# Designing a nanobody against a DUF3006 domain-containing protein from Bacillaceae

Target sequence: MLFNDKPCGNYTIDRIEGAIAVLLYREDTSKEINLPCTMLPVDAVEGSLLELSLDNQDHVQIKLFLEETESARKSVEALLQKLRG

Starting nanobody, numbered sequentially along the chain: DVQLVESGGGLVQPGGSLRLSCAASGDTSRLNTMGWYRQAPGKQRELVATIASDGELDYADSVKGRFTISRDNAKNTVYLQMNSLRPEDTAVYYCNASVAFNEEIEILYWGQGTLVTVSS

Predicted complex (target, then binder):
């Protein structure tokens, strides 16, 4: 299971509740994590796409997908329109 | 991963009582907060009660004095004693648990829910 292997992966910020951000795992939105808002990049908002990774000491690294998210979103949107037909 | 299994739901008359149970299994060594949420038809899921591993409690205002949350840490099981039930308590009740990954990140798990119907 992914969480037995650690919570690395891509997440969307679903909501911010006080000092806590609730993140949904992109591949399976039934999987959630909480983390302090102080760990988020300053530009992060609800709906932001981010990558959570761990160094070899299990320290959390967070990368916000600003420009890459926009590019990838446009490519995915185009692909989805072709699949919808 | 952690799996949560709820039980104890059913049909009960107004003024009656039910006791819900939720057992956690799997990798429960860092299990922290367990609790209950509920979702009535057409409504948002709402907090009912939580209990932390240190015993800290939280209750929604709408259930204070009527519901009691308790926990058996040896069995990794949380209970919700629901007394003086009202029709507005009708909902699917979901067990929730948090598992600490480290000092900052908690992983959240949800049960599949158990239906409580309060009707005359």
């Amino acid at each position: 299971m992914l969480f037995n292997d650690k919570p690395c992966g891509n997440y969307t910020i679903d909501r911010i509740e006080g000092a806590i951000a609730v993140l949904l795992y992109r591949e399976d939105t039934s999987k959630e994590i909480n983390l302090p808002c102080t760990m988020l990049p300053v530009d992060a908002v609800e709906g932001s796409l981010l990558e959570l990774s761990l160094d070899n000491q299990d320290h959390v690294q967070i990368k916000l997908f600003l420009e890459e998210t926009e590019s990838a979103r446009k490519s995915v949107e185009a692909l989805l329109q072709k699949l919808r037909g | 991963d952690v799996q949560l299994v709820e039980s104890g739901g059913g049909l009960v008359q107004p003024g009656g009582s039910l006791r819900l149970s939720c057992a956690a299994s799997g990798d429960t060594s860092r299990l922290n907060t367990m609790g209950w949420y509920r979702q009535a038809p057409g409504k948002q899921r709402e907090l009912v009660a939580t209990i932390a591993s240190d015993g800290e409690l939280d209750y929604a205002d709408s259930v204070k004095g009527r519901f009691t949350i308790s926990r058996d840490n040896a069995k990794n099981t949380v209970y919700l004693q629901m007394n003086s039930l009202r029709p507005e308590d009708t909902a699917v009740y979901y067990c929730n648990a948090s598992v600490a990954f480290n000092e900052e990140i908690e992983i959240l798990y949800w049960g599949q829910g158990t239906l409580v119907t309060v009707s005359s």

All the structures and binding outcomes here come from computation rather than experiment.

## Design 1: E106->R

Predicted affinity for E106->R was severely compromised compared with the starting nanobody, the initial reference. In CDR3, E106 had formed a backbone-to-backbone hydrogen bond with N34, on a target strand. With arginine, the complex could not be modelled reliably. Arginine can make the same backbone bond, so that contact does not explain the loss.

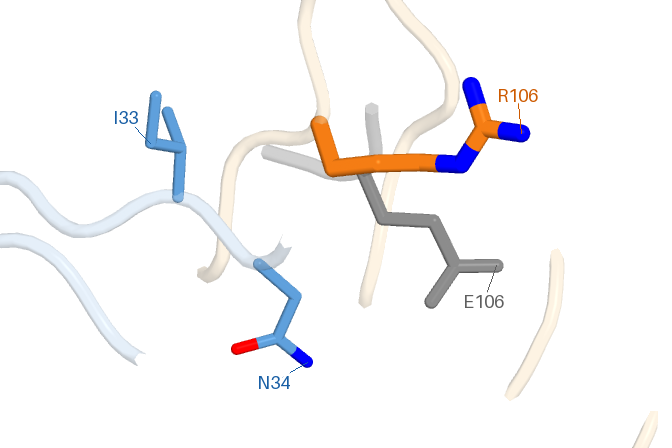
E106->R overlaid on the earlier pose near target I33 and N34, with the old side chain gray, the new one orange and target residues blue. Dashes in these pictures mark polar contacts in a single prediction; the description keeps to bonds found in a majority of the models.

## Design 2: F101->E and I105->Q

With F101->E and I105->Q, predicted binding went down. In CDR3, F101 had rested against target K6, P7 and L54, and I105 against I33, L52 and V60. The nanobody now docked differently, with Q105 against target K63 and E101 lacking a stable partner. Polar side chains probably suited this largely hydrophobic surface poorly, though the two effects cannot be separated.

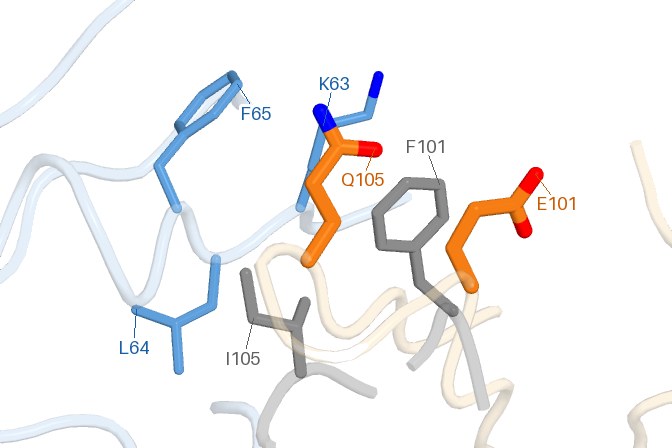
F101->E and I105->Q near target K63, L64 and F65, with the old binder overlaid on the new pose.

## Design 3: I105->T

The I105->T variant had far lower predicted affinity than the reference. No convincing binding arrangement emerged. Threonine is branched like isoleucine but smaller and polar, so it plausibly could not replace the hydrophobic packing against target I33, L52 and V60.

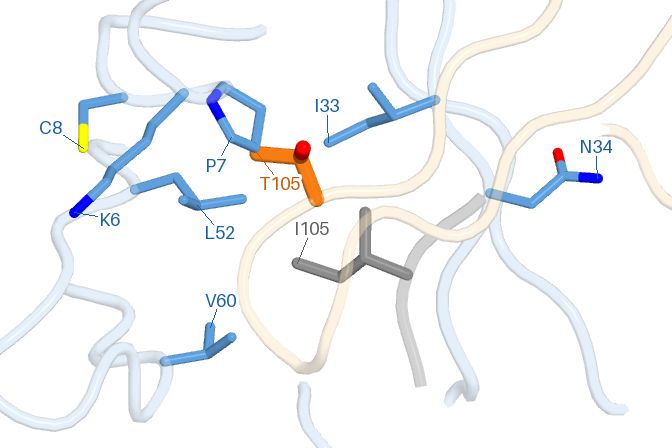
I105->T overlaid on the earlier pose, with target residues including I33, L52 and V60.

## Design 4: F101->V

Relative to the reference, F101->V greatly weakened the modelled association. The nanobody's placement became uncertain. Valine is hydrophobic too, which suggests that spanning target K6, P7 and L54 takes the reach or flat face of a ring.

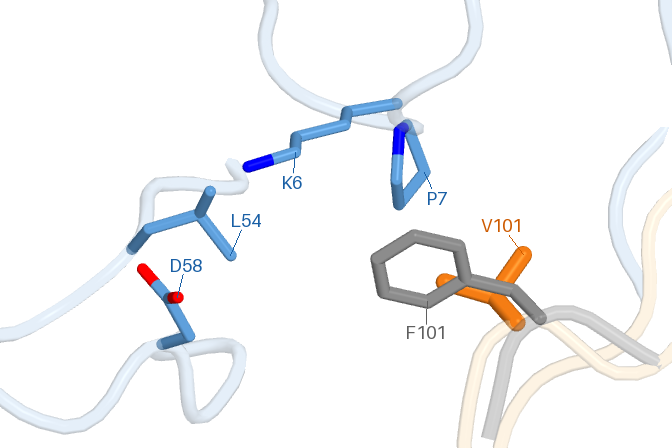
F101->V beside target K6, P7, L54 and D58.

## Design 5: I107->V

Next came I107->V, which gave a looser predicted binder. This CDR3 side chain switched from target F3 to L2, and the nanobody's I105 lost touch with target L52. Valine is just one carbon smaller, so the fit here may depend closely on shape.

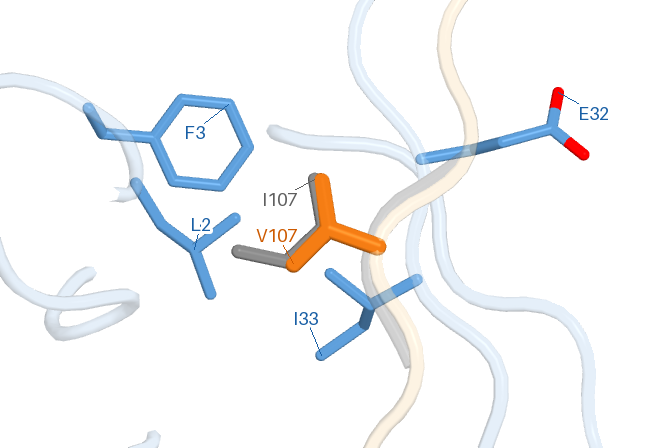
I107->V beside target L2, F3, E32 and I33.

## Design 6: N102->R

Predicted affinity for N102->R was essentially unaltered. In CDR3, N102 had only grazed target D58 and V60, whereas arginine hydrogen-bonded to the D58 backbone. Elsewhere, the nanobody's D1 gained a salt bridge with target K31, its I105 traded target L52 for M39, and its D27 came near the like-charged target D5. Gains and losses may have cancelled, and the change was not kept.

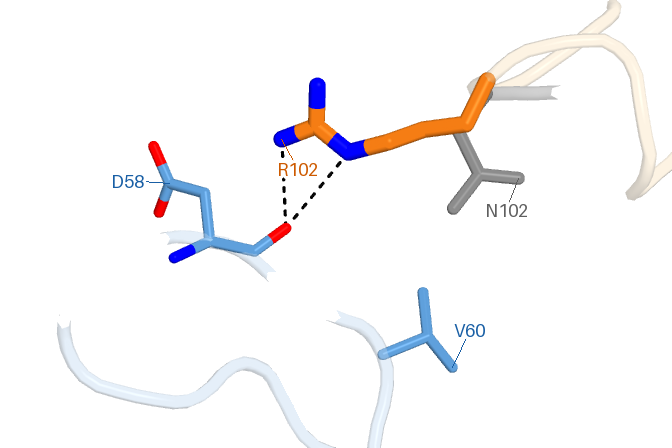
N102->R beside target D58 and V60.

## Design 7: Y109->H

With Y109->H, computed binding fell. Neither ring held a lasting target contact from this CDR3 position. The nanobody's I105 lost target L52, but that had also happened in design 6 at no net cost, so the contacts leave the drop unexplained.

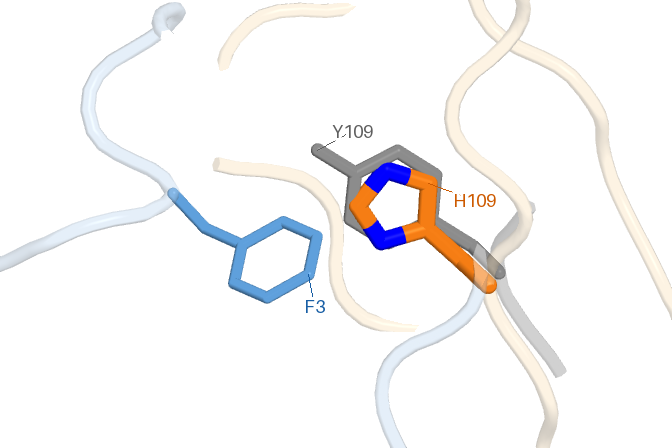
Y109->H near target F3.

## Design 8: V99->I

The V99->I variant had higher predicted affinity and became the reference. In CDR3, V99 had made no consistent target contact, while isoleucine packed against D5 in a target loop. The nanobody's D1 gained a backbone hydrogen bond to D5, despite their like charges, and a salt bridge with target K31. Its I105 let go of target I33 and L52. The extra carbon seems to have helped seat the nanobody against the loop.

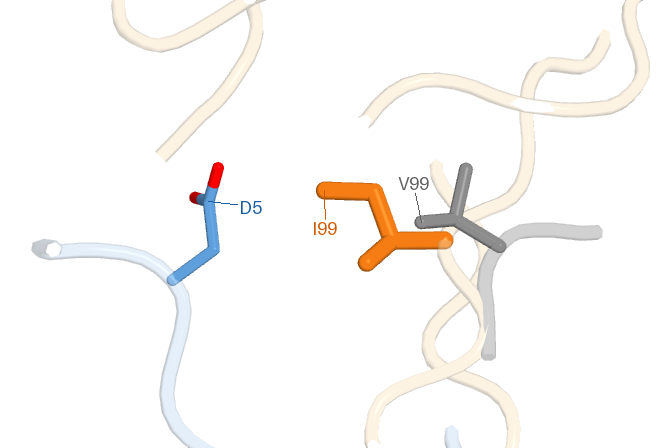
V99->I beside target D5.

## Design 9: R30->K and E104->H

Together, R30->K and E104->H weakened the predicted association. Position 30, in CDR1, had no persistent target contact with either residue. In CDR3, histidine lay against target P36 and M39 just as E104 had. The contacts offer no explanation, and neither change can be singled out.

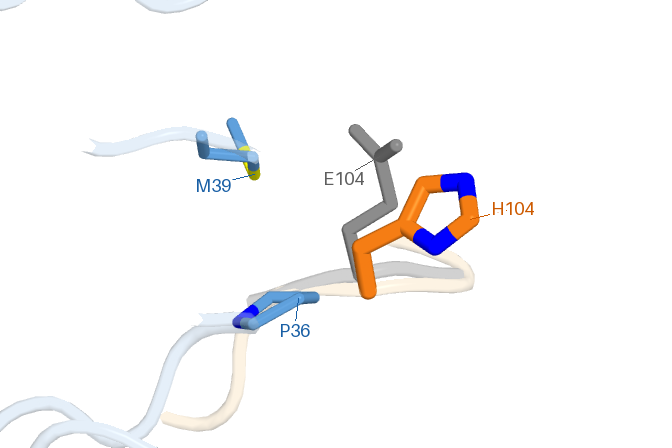
E104->H beside target P36 and M39.

## Design 10: D27->R

D27->R gave a binder predicted to be about as tight as the reference. In CDR1, D27 had pressed against target D5, placing negative charges close together. Arginine kept the packing and formed a salt bridge instead. This attractive pairing brought no clear benefit, perhaps because water screens the charges, and D27 stayed.

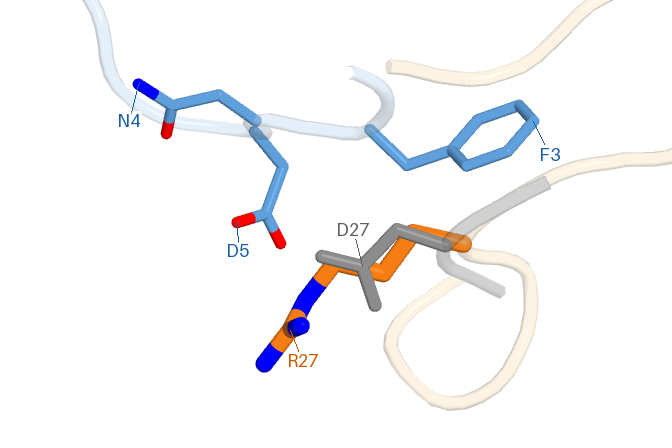
D27->R beside target F3, N4 and D5.

## Design 11: E106->S and I107->Q

Predicted affinity for E106->S with I107->Q was badly compromised. No dependable complex was found. In the reference, E106 bonded to the backbone of target N34, and I107 now nestled against K6, P7 and K31. Each position had already proved sensitive alone, so either change could have been responsible.

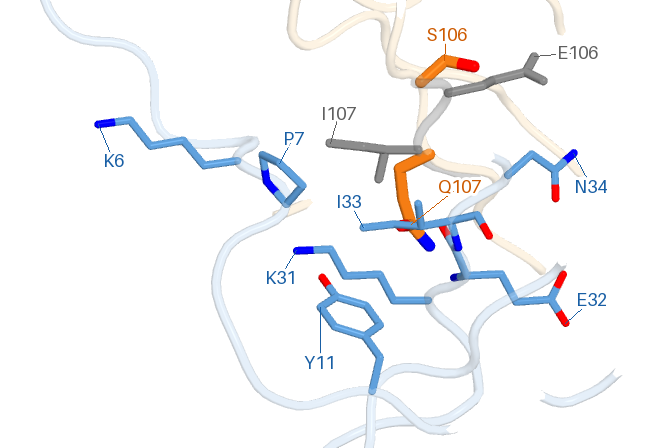
E106->S and I107->Q overlaid on the earlier pose, with target residues including K6, P7, K31 and N34.

## Design 12: I99->T and E106->L

With I99->T and E106->L, modelled binding went down. The nanobody adopted another orientation, and threonine lost the packing that I99 had made on target D5. L106 touched target P41 and paired its backbone with L64, where E106 had paired with N34. Either change might have displaced CDR3.

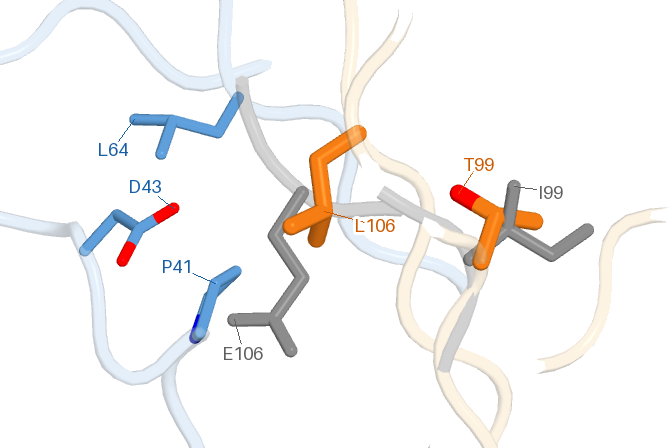
I99->T and E106->L near target P41, D43 and L64, with the old binder overlaid on the new pose.

## Design 13: R30->S and F101->W

The variant with R30->S and F101->W gained predicted affinity and became the reference, carrying both changes forward alongside I99. F101 had touched target K6, P7 and L54. Tryptophan gave up K6, kept P7 and L54, and extended onto D58 and V60. S30 merely brushed target F3, where R30 had had no regular partner. A broader ring covering more surface is a plausible explanation, but neither change was tested alone.

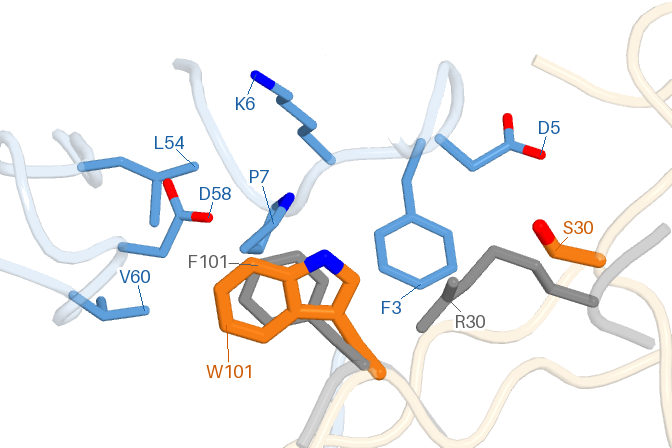
R30->S and F101->W, with target residues including F3, P7, L54, D58 and V60.

## Design 14: E104->D and L108->R

Relative to the reference, E104->D with L108->R made little difference to the predicted association. The shorter D104 kept target P36 but lost M39. In CDR3, R108 preserved the backbone pairing with target E32 but lost leucine's packing on E32, I33 and N34. The nanobody's E106 gained a hydrogen bond to N34, possibly compensating. Neither change was kept.

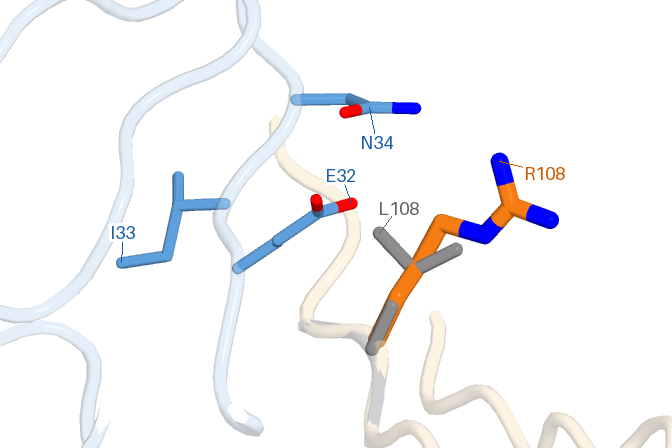
L108->R beside target E32, I33 and N34.

## Design 15: I107->L and Y109->I

I107->L with Y109->I produced a looser predicted binder. L107 retained target D5, K6 and P7 but exchanged K31 for F3 and I33. By now Y109 hydrogen-bonded to target D5 and packed on D5 and K31, whereas isoleucine only skimmed S30.

The nanobody's W110 gained packing on target S30, but its D1 lost the bond to D5, E104 lost M39, and L108 lost I33. Removing tyrosine's ring and hydroxyl may have mattered, as may reshaping position 107.

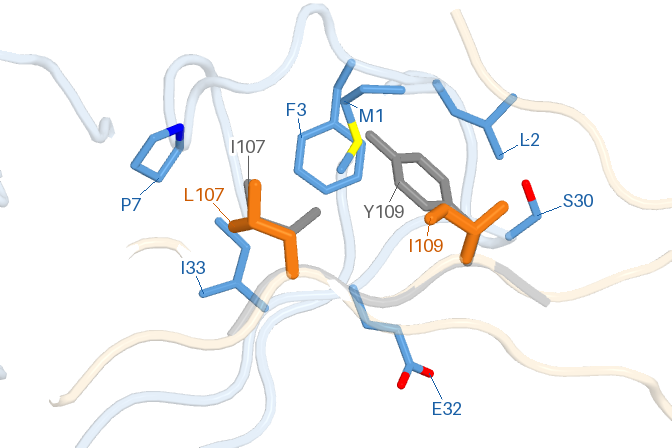
I107->L and Y109->I, with target residues including F3, P7, S30 and I33.

## Design 16: L108->R

Predicted affinity for L108->R alone was about the same. Again the backbone bond to target E32 survived, the packing on E32, I33 and N34 disappeared, and the nanobody's E106 gained a hydrogen bond to N34. Position 108 seems to contribute largely through its backbone, and leucine remained.

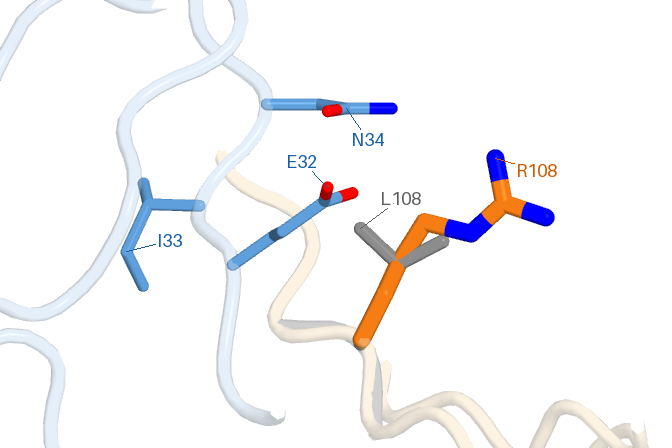
L108->R beside target E32, I33 and N34.

## Design 17: T28->V

With T28->V, computed binding stayed roughly put. Neither side chain engaged the target consistently from this CDR1 position, so swapping a hydroxyl for a methyl probably had little to act on. The reference stood.

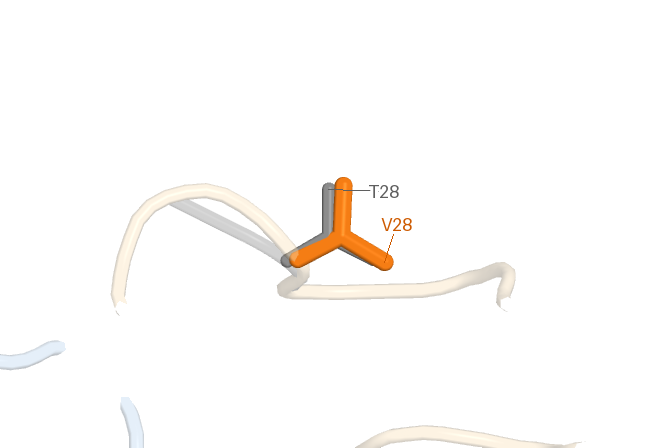
T28->V, with no target residue close enough to be drawn.

## Design 18: N32->D

The N32->D variant roughly matched the reference in predicted affinity. This CDR1 position had no stable target contact before or after, so the added charge was presumably too distant to matter. It was not adopted.

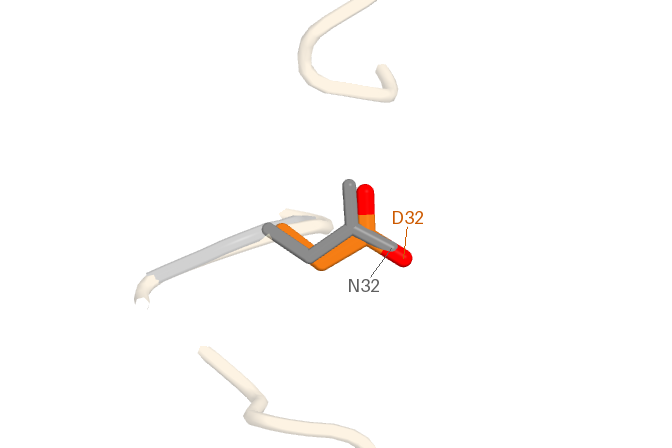
N32->D, with no target residue near enough to show.

## Design 19: E106->P

Relative to the reference, E106->P sharply weakened the predicted association. The nanobody could not be placed with confidence. Proline lacks a backbone NH and restricts the chain, which could disrupt pairing with target N34. Yet every design replacing E106 fared worse, so glutamate itself may matter in a way the contacts do not reveal.

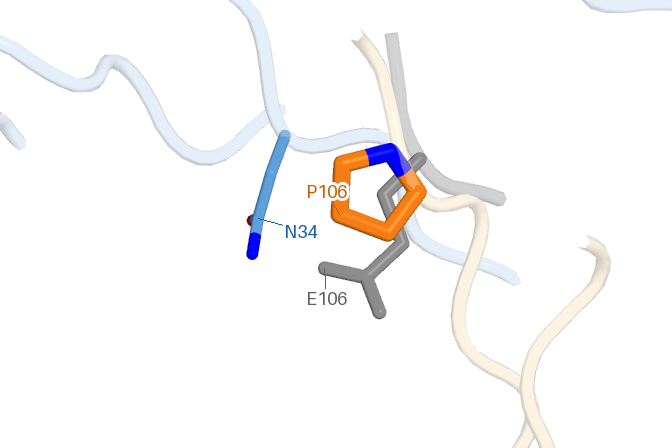
E106->P overlaid on the earlier pose beside target N34.

## The overall best design

Design 13 was the best, combining R30->S, V99->I and F101->W. Its interface was modelled confidently, and its predicted binding was far better than the starting nanobody's.

Final sequence: DVQLVESGGGLVQPGGSLRLSCAASGDTSSLNTMGWYRQAPGKQRELVATIASDGELDYADSVKGRFTISRDNAKNTVYLQMNSLRPEDTAVYYCNASIAWNEEIEILYWGQGTLVTVSS

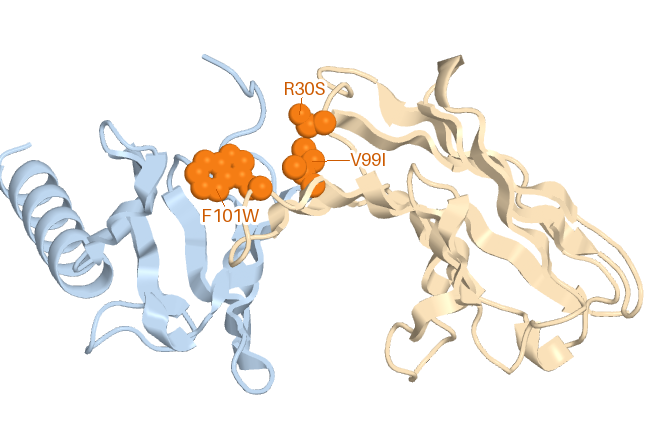
The final complex, with the target pale blue, the nanobody pale orange and side chains that differ from the start as orange spheres.

## What this target wants from a binder

The predictions favor an interface carried mainly by CDR3, with backbone bonds from nanobody positions 106, 108 and 110 to target N34, E32 and S30. They favor glutamate at 106, while 108 accepts leucine or arginine.

Around that pairing, they favor a large aromatic at 101, over target P7, L54, D58 and V60, and isoleucine at 105, against M39 and V60. At the target's D5 loop, the preferred nanobody residues are isoleucine at 99 and 107 and tyrosine at 109.

The predictions argue against smaller or polar replacements at 101, 105 and 107, and against replacing E106 or Y109. They show little reward for adding arginine at 27, 102 or 108, even where it makes a new salt bridge or hydrogen bond.